The target was a bacterial plasmid stabilization protein.

Target sequence: MKIVWTDEALADIEWIVEQVAEYASPESAYRYLEEFEKIVELASHFPKMGKLGQVKGTRELYPIKGKYRIVYHQPSENILEVITVVMARKLYP

Starting nanobody (VHH), numbered sequentially along the chain: EVQLVESGGGVVQPGGSLRLSCAASGFDIYLFHMYWYRQAAGIERELIASIGIFGIPTYVDSVKGRFTISRDNSENTMYLQMNSLRAEDTGLYYCARDNRDDPGRRDPENVPMAYWGQGTLVTVSS

Computed backbone of the complex, before any changes:
């Protein structure tokens, strides 16, 4: 299944990775990036693995020991689209 | 300490090529969205290219197809390959790193908290 990241989702990941690199460590930043990529890759094989999302038609993944929430949906049978990545405690929408 | 040092500027004839370098220290260049800007005399600094953590480049229309942004992890250096240079490409070229405090949408035209280099001068003339 093809994975598509919205511009917002890319900016969210970049900001998270940059904050981790700046205020924790480069090693943690590379690990976060890897964890985000791995869980989305897994969801591309099992698109219903995510919890039903707050927005109708979306599902949610909770990487980094539940610290973040990845919101995704399937605009078609062959596409998984990542809409946004936020801290799990943040209200979404 | 975060530092950015541009190099590779010089005098070149129209149609010529230059490669600019942006050597970074104090951070890993691959973990940040990086930018190239230029400033012609008497004009505000303008964005020309950027490259994000995922390696996806962006270019403004005036340089698209002529300029290529890249980076080298082993050298902690970003590059700008400039081909088919024109007189209007003359200016002071800067690299920059964004340092935003919030997750807001990136706006390449507005980078209010950034680290800048000193700039390297490119002159395109006969």
């Amino acid at each position: 299944m093809k994975i598509v990241w919205t511009d917002e989702a890319l900016a969210d990941i970049e900001w998270i990775v940059e904050q981790v690199a700046e205020y924790a460590s480069p090693e943690s930043a590379y690990r976060y990036l890897e964890e985000f990529e791995k869980i989305v890759e897994l969801a591309s094989h099992f698109p219903k693995m995510g919890k039903l999302g707050q927005v109708k038609g979306t599902r949610e993944l909770y990487p980094i020991k539940g610290k973040y929430r990845i919101v995704y949906h399937q605009p078609s049978e062959n596409i998984l689209e990542v809409i946004t990545v936020v801290m799990a405690r943040k209200l979404y929408p | 300490e975060v530092q950015l040092v541009e190099s590779g500027g010089g005098v070149v004839q129209p149609g010529g090529s230059l490669r600019l370098s942006c050597a970074a220290s104090g951070f890993d260049i691959y973990l940040f969205h990086m930018y190239w800007y230029r400033q012609a005399a008497g004009i505000e600094r303008e964005l020309i290219a950027s490259i994000g953590i995922f390696g996806i480049p962006t270019y403004v229309d005036s340089v698209k197809g002529r300029f290529t942004i890249s980076r080298d992890n082993s050298e902690n250096t970003m590059y700008l390959q400039m081909n088919s240079l024109r007189a209007e490409d003359t200016g002071l070229y800067y690299c920059a790193r964004d340092n935003r405090d919030d997750p807001g949408r990136r706006d390449p035209e507005n980078v209010p908290m950034a680290y800048w280099g000193q700039g390297t001068l490119v002159t395109v003339s006969s």

All structures and binding outcomes here came from structure prediction rather than measurement.

The F32N+R100H design's predicted affinity fell below that of the start, which remained the current lead. In CDR1, Phe32 had rested against target Glu18 and Ala21, whereas the smaller, polar Asn32 only grazed Glu18. In CDR3, His100 lay against target Glu18, and this position's backbone hydrogen bond moved from target Gln19 to Trp15. The lost aromatic packing was a plausible cost, though neither change was isolated.

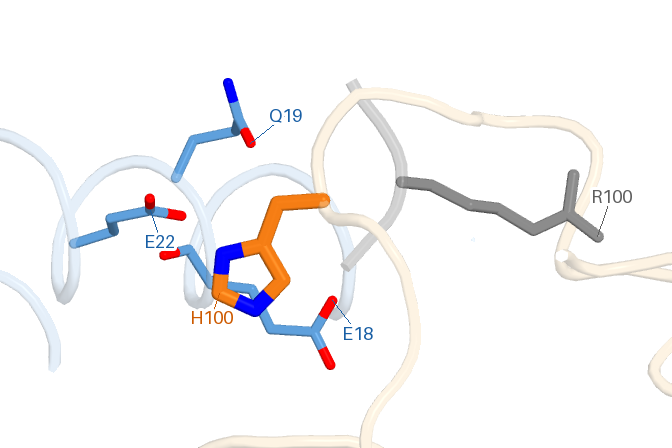
R100H beside target Glu18, Gln19 and Glu22, with the old side chain gray, the new one orange and target residues blue. In every panel, a dashed line is a polar contact in that particular model; some don't hold up in repeat predictions, and the text doesn't count them.

With Y30H+G52L in place, the binder was predicted to fall far short of the current lead and had no reliable placement on the target. Binder Tyr30 had only brushed the target's own Tyr30, and Gly52 in CDR2 had just reached target Glu14. A leucine may not have fitted where glycine sat.

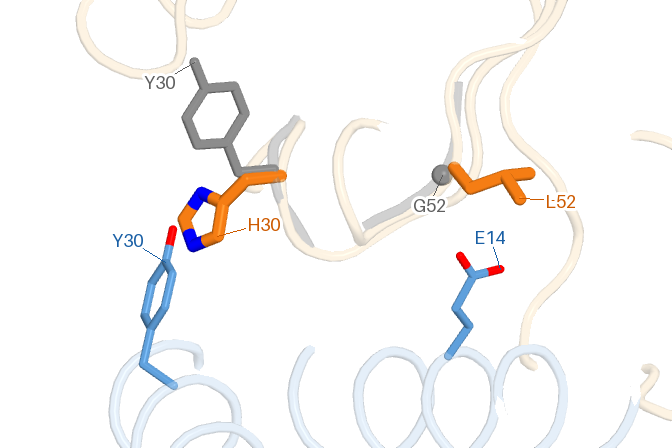
G52L and Y30H laid onto the earlier pose, near target Glu14 and Tyr30.

Y30R+F32Y seemed to hurt predicted binding badly, leaving the pose uncertain. One change put a charge at a marginal contact with target Tyr30, and the other added a hydroxyl to the ring lying against target Glu18 and Ala21. The contacts did not show which mattered.

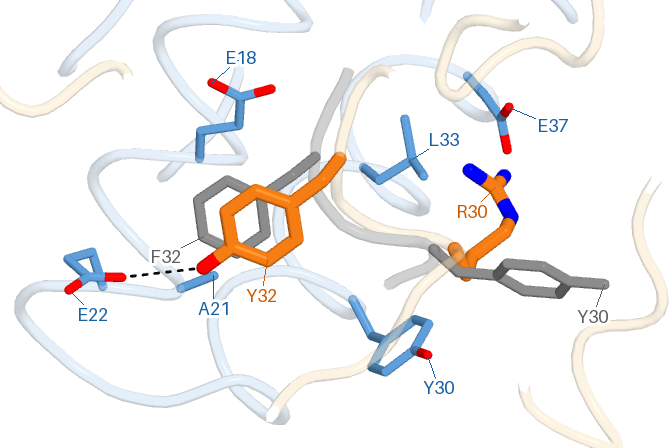
F32Y and Y30R with target Glu18, Ala21, Glu22 and Tyr30.

I53D+I56F counted as a heavy loss for predicted binding, with no dependable pose. In CDR2, Ile53 had covered target Glu14 and Val17 and made a backbone hydrogen bond to Glu14, while Ile56 had skimmed target Leu10. Aspartate probably suited this spot poorly, replacing hydrophobic surface with a negative charge beside a glutamate.

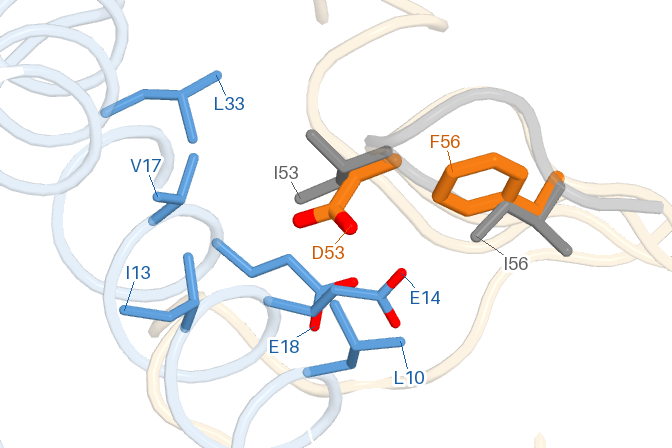
I53D and I56F laid onto the earlier pose, near target Leu10, Glu14 and Val17.

For L31I+P103E, modelled binding deteriorated sharply against the current lead, and no clear pose emerged. Binder Leu31 had nestled among target Ala21, Pro26, Ala29 and Tyr30, and Pro103 in CDR3 had leaned on target Trp15. Isoleucine's different branching or the loss of proline's rigid ring could have been responsible.

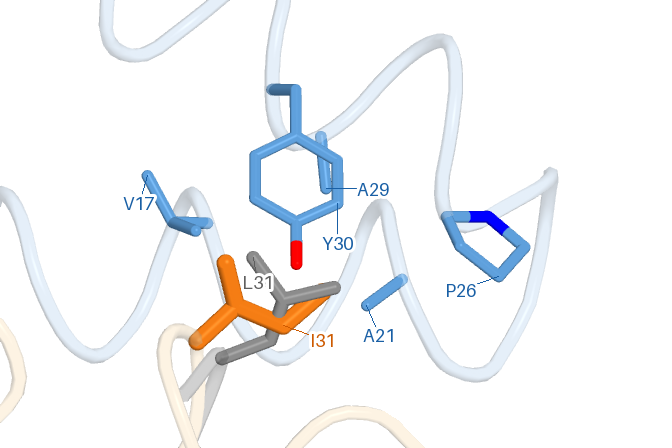
L31I among target Val17, Ala21, Pro26, Ala29 and Tyr30.

The L31M+D101M design's predicted affinity dropped steeply, and its position on the target was unresolved. Methionine kept binder position 31 hydrophobic but was longer and more flexible than the leucine seated there. The second change removed the charge of Asp101, which had lightly touched target Trp15 and Tyr23.

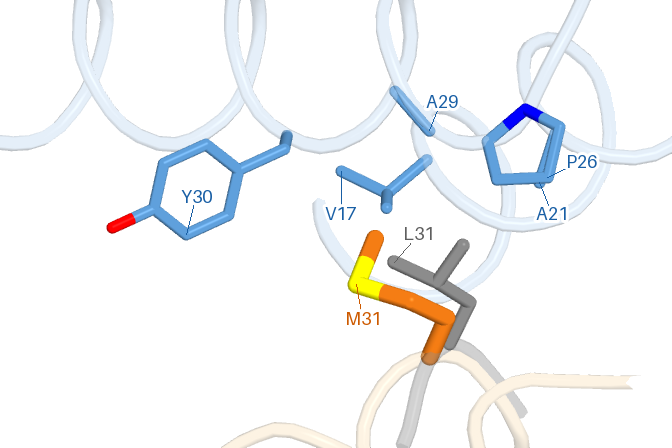
L31M among target Val17, Ala21, Pro26, Ala29 and Tyr30.

With P103Y+R105Y in place, the modelled binder greatly underperformed the current lead and found no convincing pose. Binder Pro103 had sat against target Trp15, while Arg105 had scarcely reached target Glu8. Two bulky rings and the loss of a proline may have reshaped CDR3.

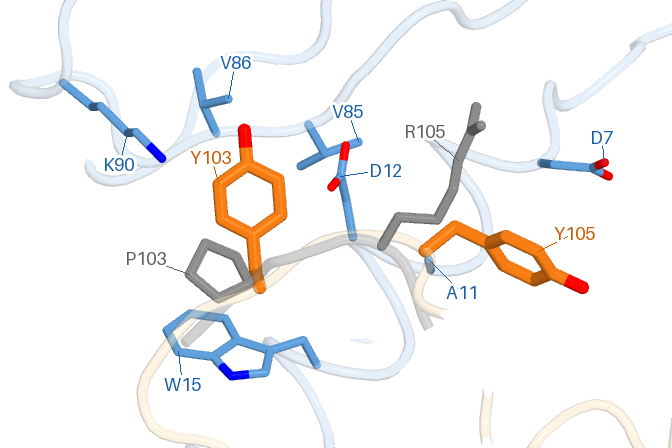
P103Y and R105Y near target Asp7, Ala11, Asp12 and Trp15.

L31V+F32Y looked very damaging to predicted binding, and the new contacts could not be trusted. Both original residues had touched target Ala21. Valine shortened the binder's reach into that hydrophobic patch, and tyrosine made the neighbouring ring larger and more polar, so either could have spoiled the fit.

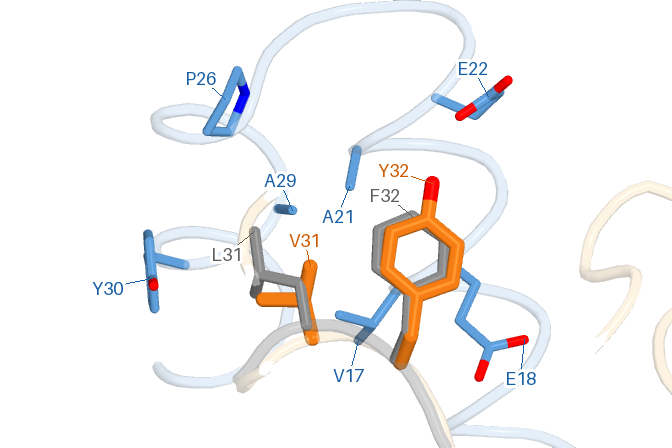
L31V and F32Y laid onto the earlier pose, near target Glu18, Ala21, Pro26, Ala29 and Tyr30.

F54W+D102Y rated as a large setback for predicted binding, with no settled pose. In CDR2, Phe54 had lain across target Leu10, Ile13, Glu14 and Leu33, and in CDR3, Asp102 had made a backbone hydrogen bond to target Trp15. Both changes added bulk, and their effects could not be separated here.

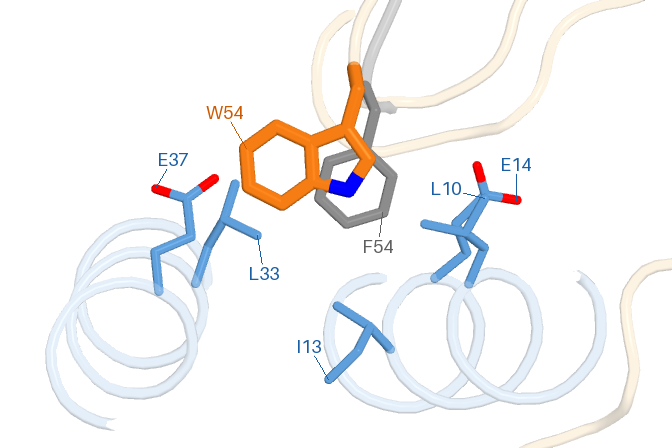
F54W laid onto the earlier pose, near target Leu10, Ile13, Glu14 and Leu33.

For Y30R+F54W, predicted binding improved, and this design became the current lead. Binder Arg30 made fuller contact with target Tyr30. Trp54 lost the phenylalanine's contact with target Glu14 but still covered Leu10, Ile13 and Leu33, and it added a hydrogen bond to the Leu10 backbone, which an indole NH can donate and a phenyl ring cannot. Binder Leu31, Phe32 and His33 also gained packing against target Val17, Glu22 and Glu14, respectively. Both changes had appeared in poor designs, so suspicion there shifted to their partners, F32Y and D102Y.

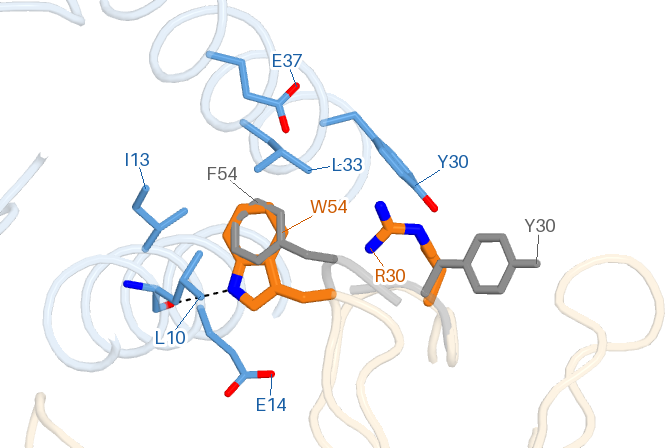
F54W and Y30R with target Leu10, Ile13, Tyr30 and Leu33.

The F32N+R105A design's predicted affinity was far below the current lead's, and its pose was uncertain. Binder Phe32 had spanned target Glu18, Ala21 and Glu22, while Arg105 had no lasting target contact. Losing the ring was the likelier cause, consistent with the earlier Asn32 design.

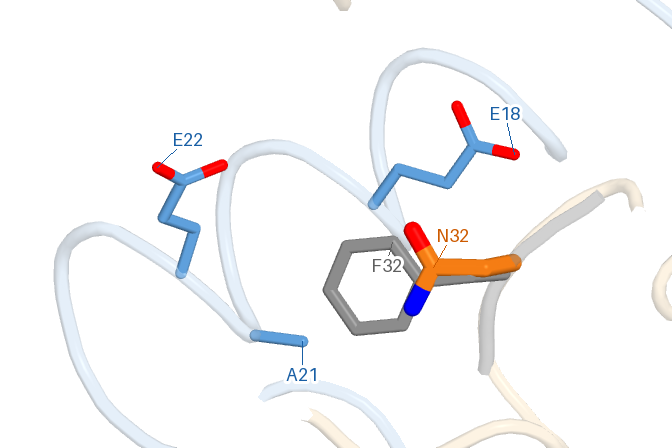
F32N beside target Glu18, Ala21 and Glu22.

With W54F+N99D in place, the binder was predicted to trail the current lead widely and could not be placed reliably. Phenylalanine lacked the donor for the hydrogen bond to target Leu10. In CDR3, Asn99 had sat at the edge of target Glu22, where an aspartate might have been repelled.

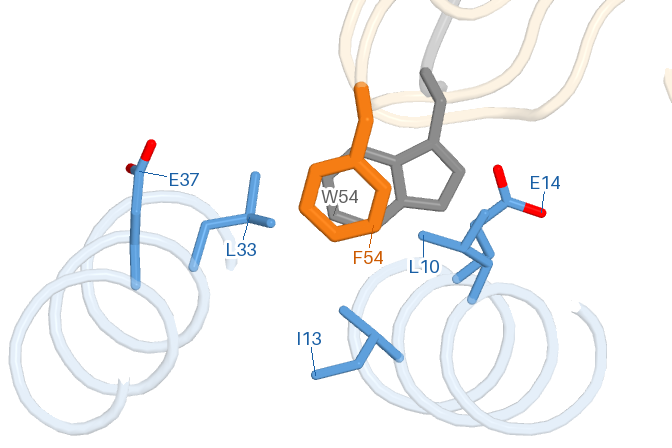
W54F with target Leu10, Ile13, Glu14 and Leu33.

W54F+R100P seemed to help predicted binding, and both changes were carried into the current lead. Phe54 gave up the hydrogen bond but stayed against target Leu10, Ile13 and Leu33. Pro100 kept the backbone hydrogen bond that Arg100 had by then formed with target Trp15, and added packing against Glu18 and Gln19. Binder Asp101 gained hydrogen bonds to target Gln19 and Tyr23, and Asp98 met target Glu18, although binder Pro103 left target Trp15 and Arg106 lost its salt bridge to target Glu18. Proline may have held CDR3 in a better-fitting shape. Since Phe54 was tolerated here, N99D looked the likelier problem in the preceding design.

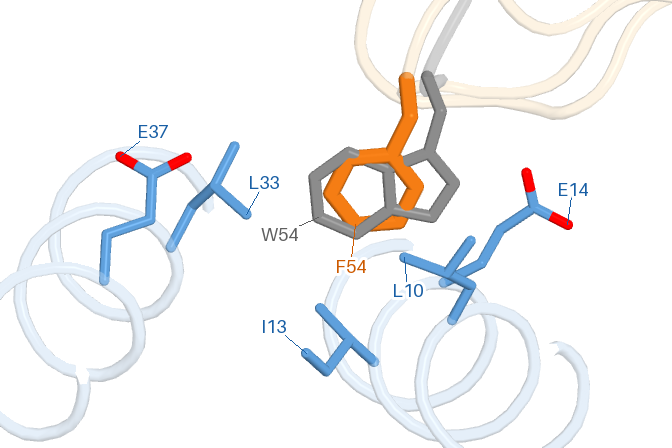
W54F with target Leu10, Ile13, Leu33 and Glu37.

P100G+D101S counted as a loss for predicted binding. Gly100 made backbone hydrogen bonds to target Trp15 and Gln19 but lacked proline's packing, and Ser101 dropped the hydrogen bonds to target Gln19 and Tyr23, merely brushing Trp15. Binder Pro103 returned to target Trp15, while Asp98 parted from target Glu18. A looser loop with weaker side-chain anchoring was a reasonable explanation.

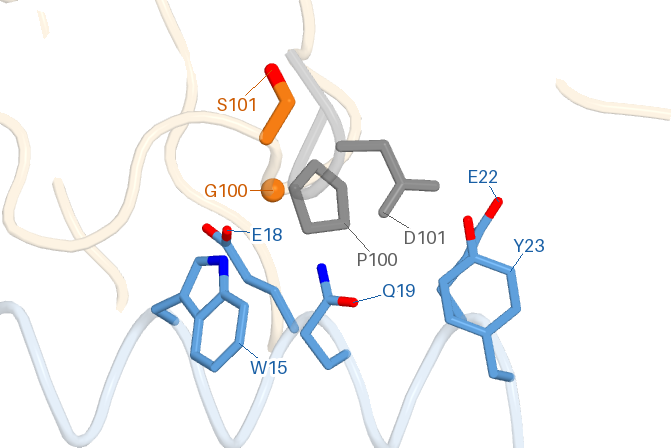
P100G and D101S with target Trp15, Glu18, Gln19 and Tyr23.

For R30V+F54W, computed binding improved, making this design the current lead. Val30 stayed against target Tyr30, suggesting that this contact needed nonpolar surface more than arginine's charge. Trp54 restored the hydrogen bond to the target Leu10 backbone while covering Leu10, Ile13 and Leu33. Either change, or both, could have supplied the gain.

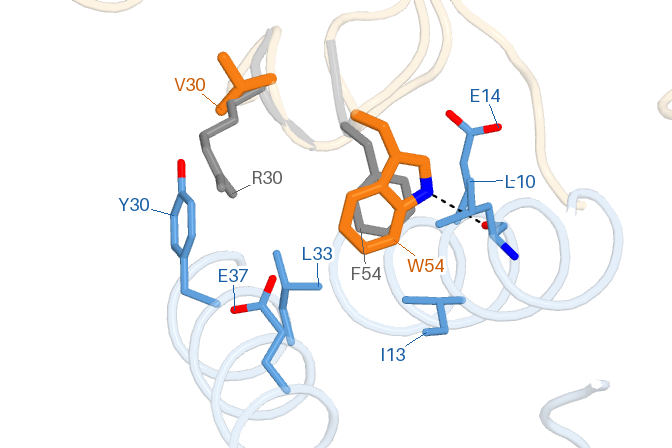
F54W and R30V with target Leu10, Ile13, Tyr30 and Leu33.

The L31V+F32L design's predicted affinity decreased greatly, with no trustworthy pose. Binder Leu31 had filled the patch formed by target Val17, Ala21, Pro26, Ala29 and Tyr30, and Phe32 had covered target Glu18, Ala21 and Glu22. Both replacements were hydrophobic but smaller, so size and shape apparently mattered.

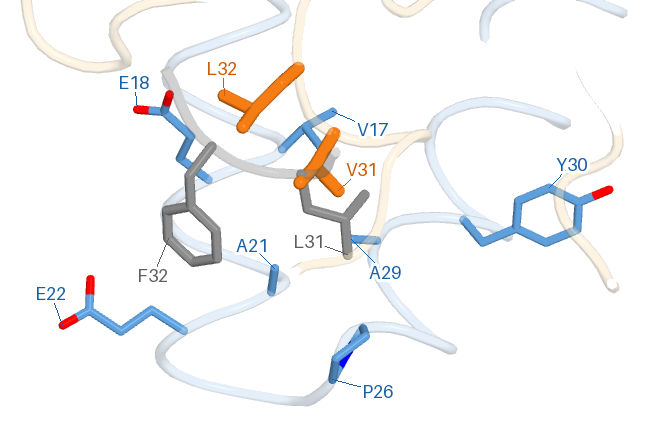
L31V and F32L with target Val17, Glu18, Ala21, Glu22 and Tyr30.

With I53V+R97E in place, the modelled binder fell far behind the current lead, and its placement was doubtful. Valine trimmed the side chain lying on target Glu14 and Val17. In CDR3, Arg97 had formed a salt bridge with target Glu22, so reversing its charge probably turned attraction into repulsion.

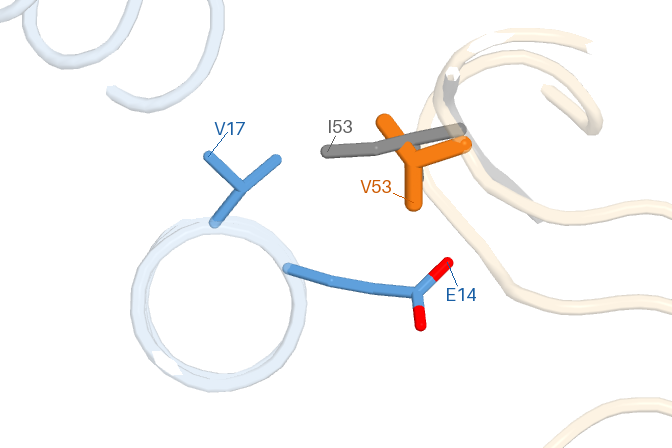
I53V laid onto the earlier pose, beside target Glu14 and Val17.

I53H+Y115K appeared to harm predicted binding severely. His53 kept the backbone hydrogen bond and packing with target Glu14 but traded Val17 for Leu33. At the end of CDR3, Lys115 did not replace the tyrosine's hydrogen bond to target Glu22, despite its positive charge. Binder Phe32 and Trp54 also lost target Glu22 and Leu33, respectively, and Pro100 lost its backbone bond to target Trp15, suggesting a disturbance across all three loops.

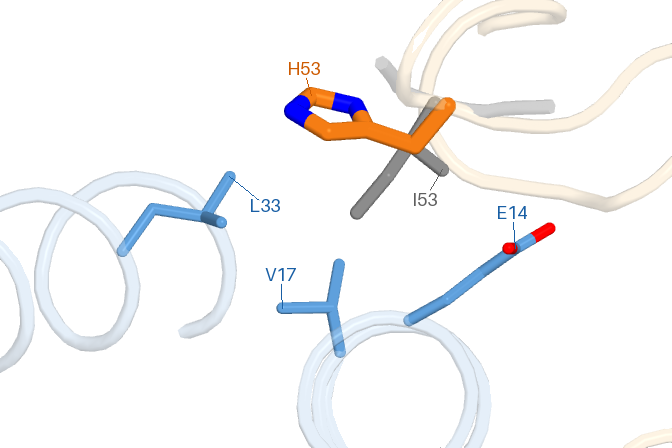
I53H with target Glu14, Val17 and Leu33.

W54M+D101Y rated as a step down in predicted binding. Met54 touched target Trp5, Leu10 and Glu37, giving up Ile13, Leu33 and the backbone hydrogen bond. Tyr101 held on to target Tyr23 but lost the bond to Gln19. Binder Ile56 gained target Leu10, while binder Leu31, Phe32 and Pro100 lost target Val17, Glu22 and Gln19, respectively. The new contacts apparently did not make up for the old.

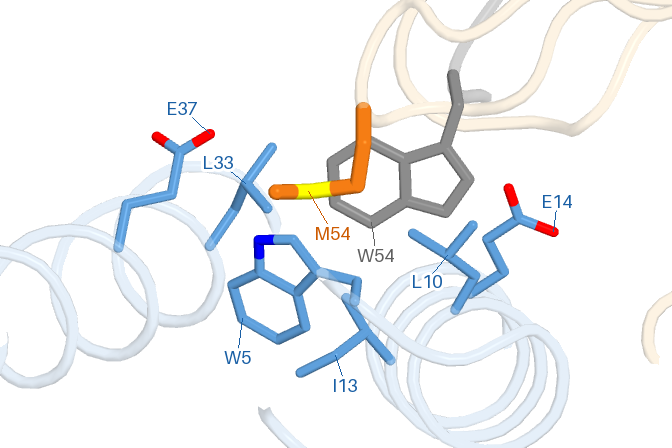
W54M with target Trp5, Leu10, Ile13, Leu33 and Glu37.

The best design overall was the one reached with R30V+F54W. It differed from the start by Y30V+F54W+R100P and was predicted to bind far better.

Final sequence: EVQLVESGGGVVQPGGSLRLSCAASGFDIVLFHMYWYRQAAGIERELIASIGIWGIPTYVDSVKGRFTISRDNSENTMYLQMNSLRAEDTGLYYCARDNPDDPGRRDPENVPMAYWGQGTLVTVSS

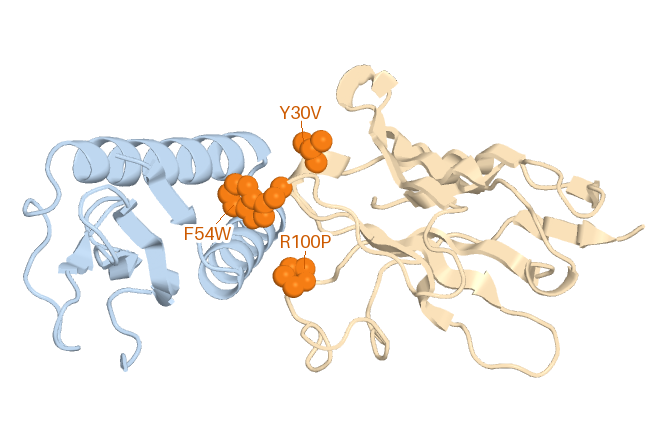
The final complex, with the target pale blue, the binder pale orange and the side chains that differ from the start as orange spheres.

The predictions favored a binder that covered the hydrophobic patches on the target's helices and offered polar partners to the glutamates beside them. In CDR1, that meant Leu31 and Phe32 around target Ala21, since every design that altered either fared worse, although always alongside a second change. Binder Val30 and a hydrogen bond from Asp28 engaged target Tyr30. In CDR2, the preference was for Ile53 against target Val17 and an aromatic residue at position 54 over target Leu10, Ile13 and Leu33, where phenylalanine served and tryptophan added a hydrogen bond.

In CDR3, the predictions favored rigid Pro100 next to Asp101, which bonded to target Gln19 and Tyr23. Binder Arg97 and Tyr115 partnered target Glu22, as His33 did target Glu14. The changes to avoid, all inferred from pairs, were smaller or reshaped side chains at binder positions 31 and 32, bulk at 52 or 102, replacement of Pro103, glycine at 100, and new negative charges at 53, 97 or 99, facing the target's glutamates.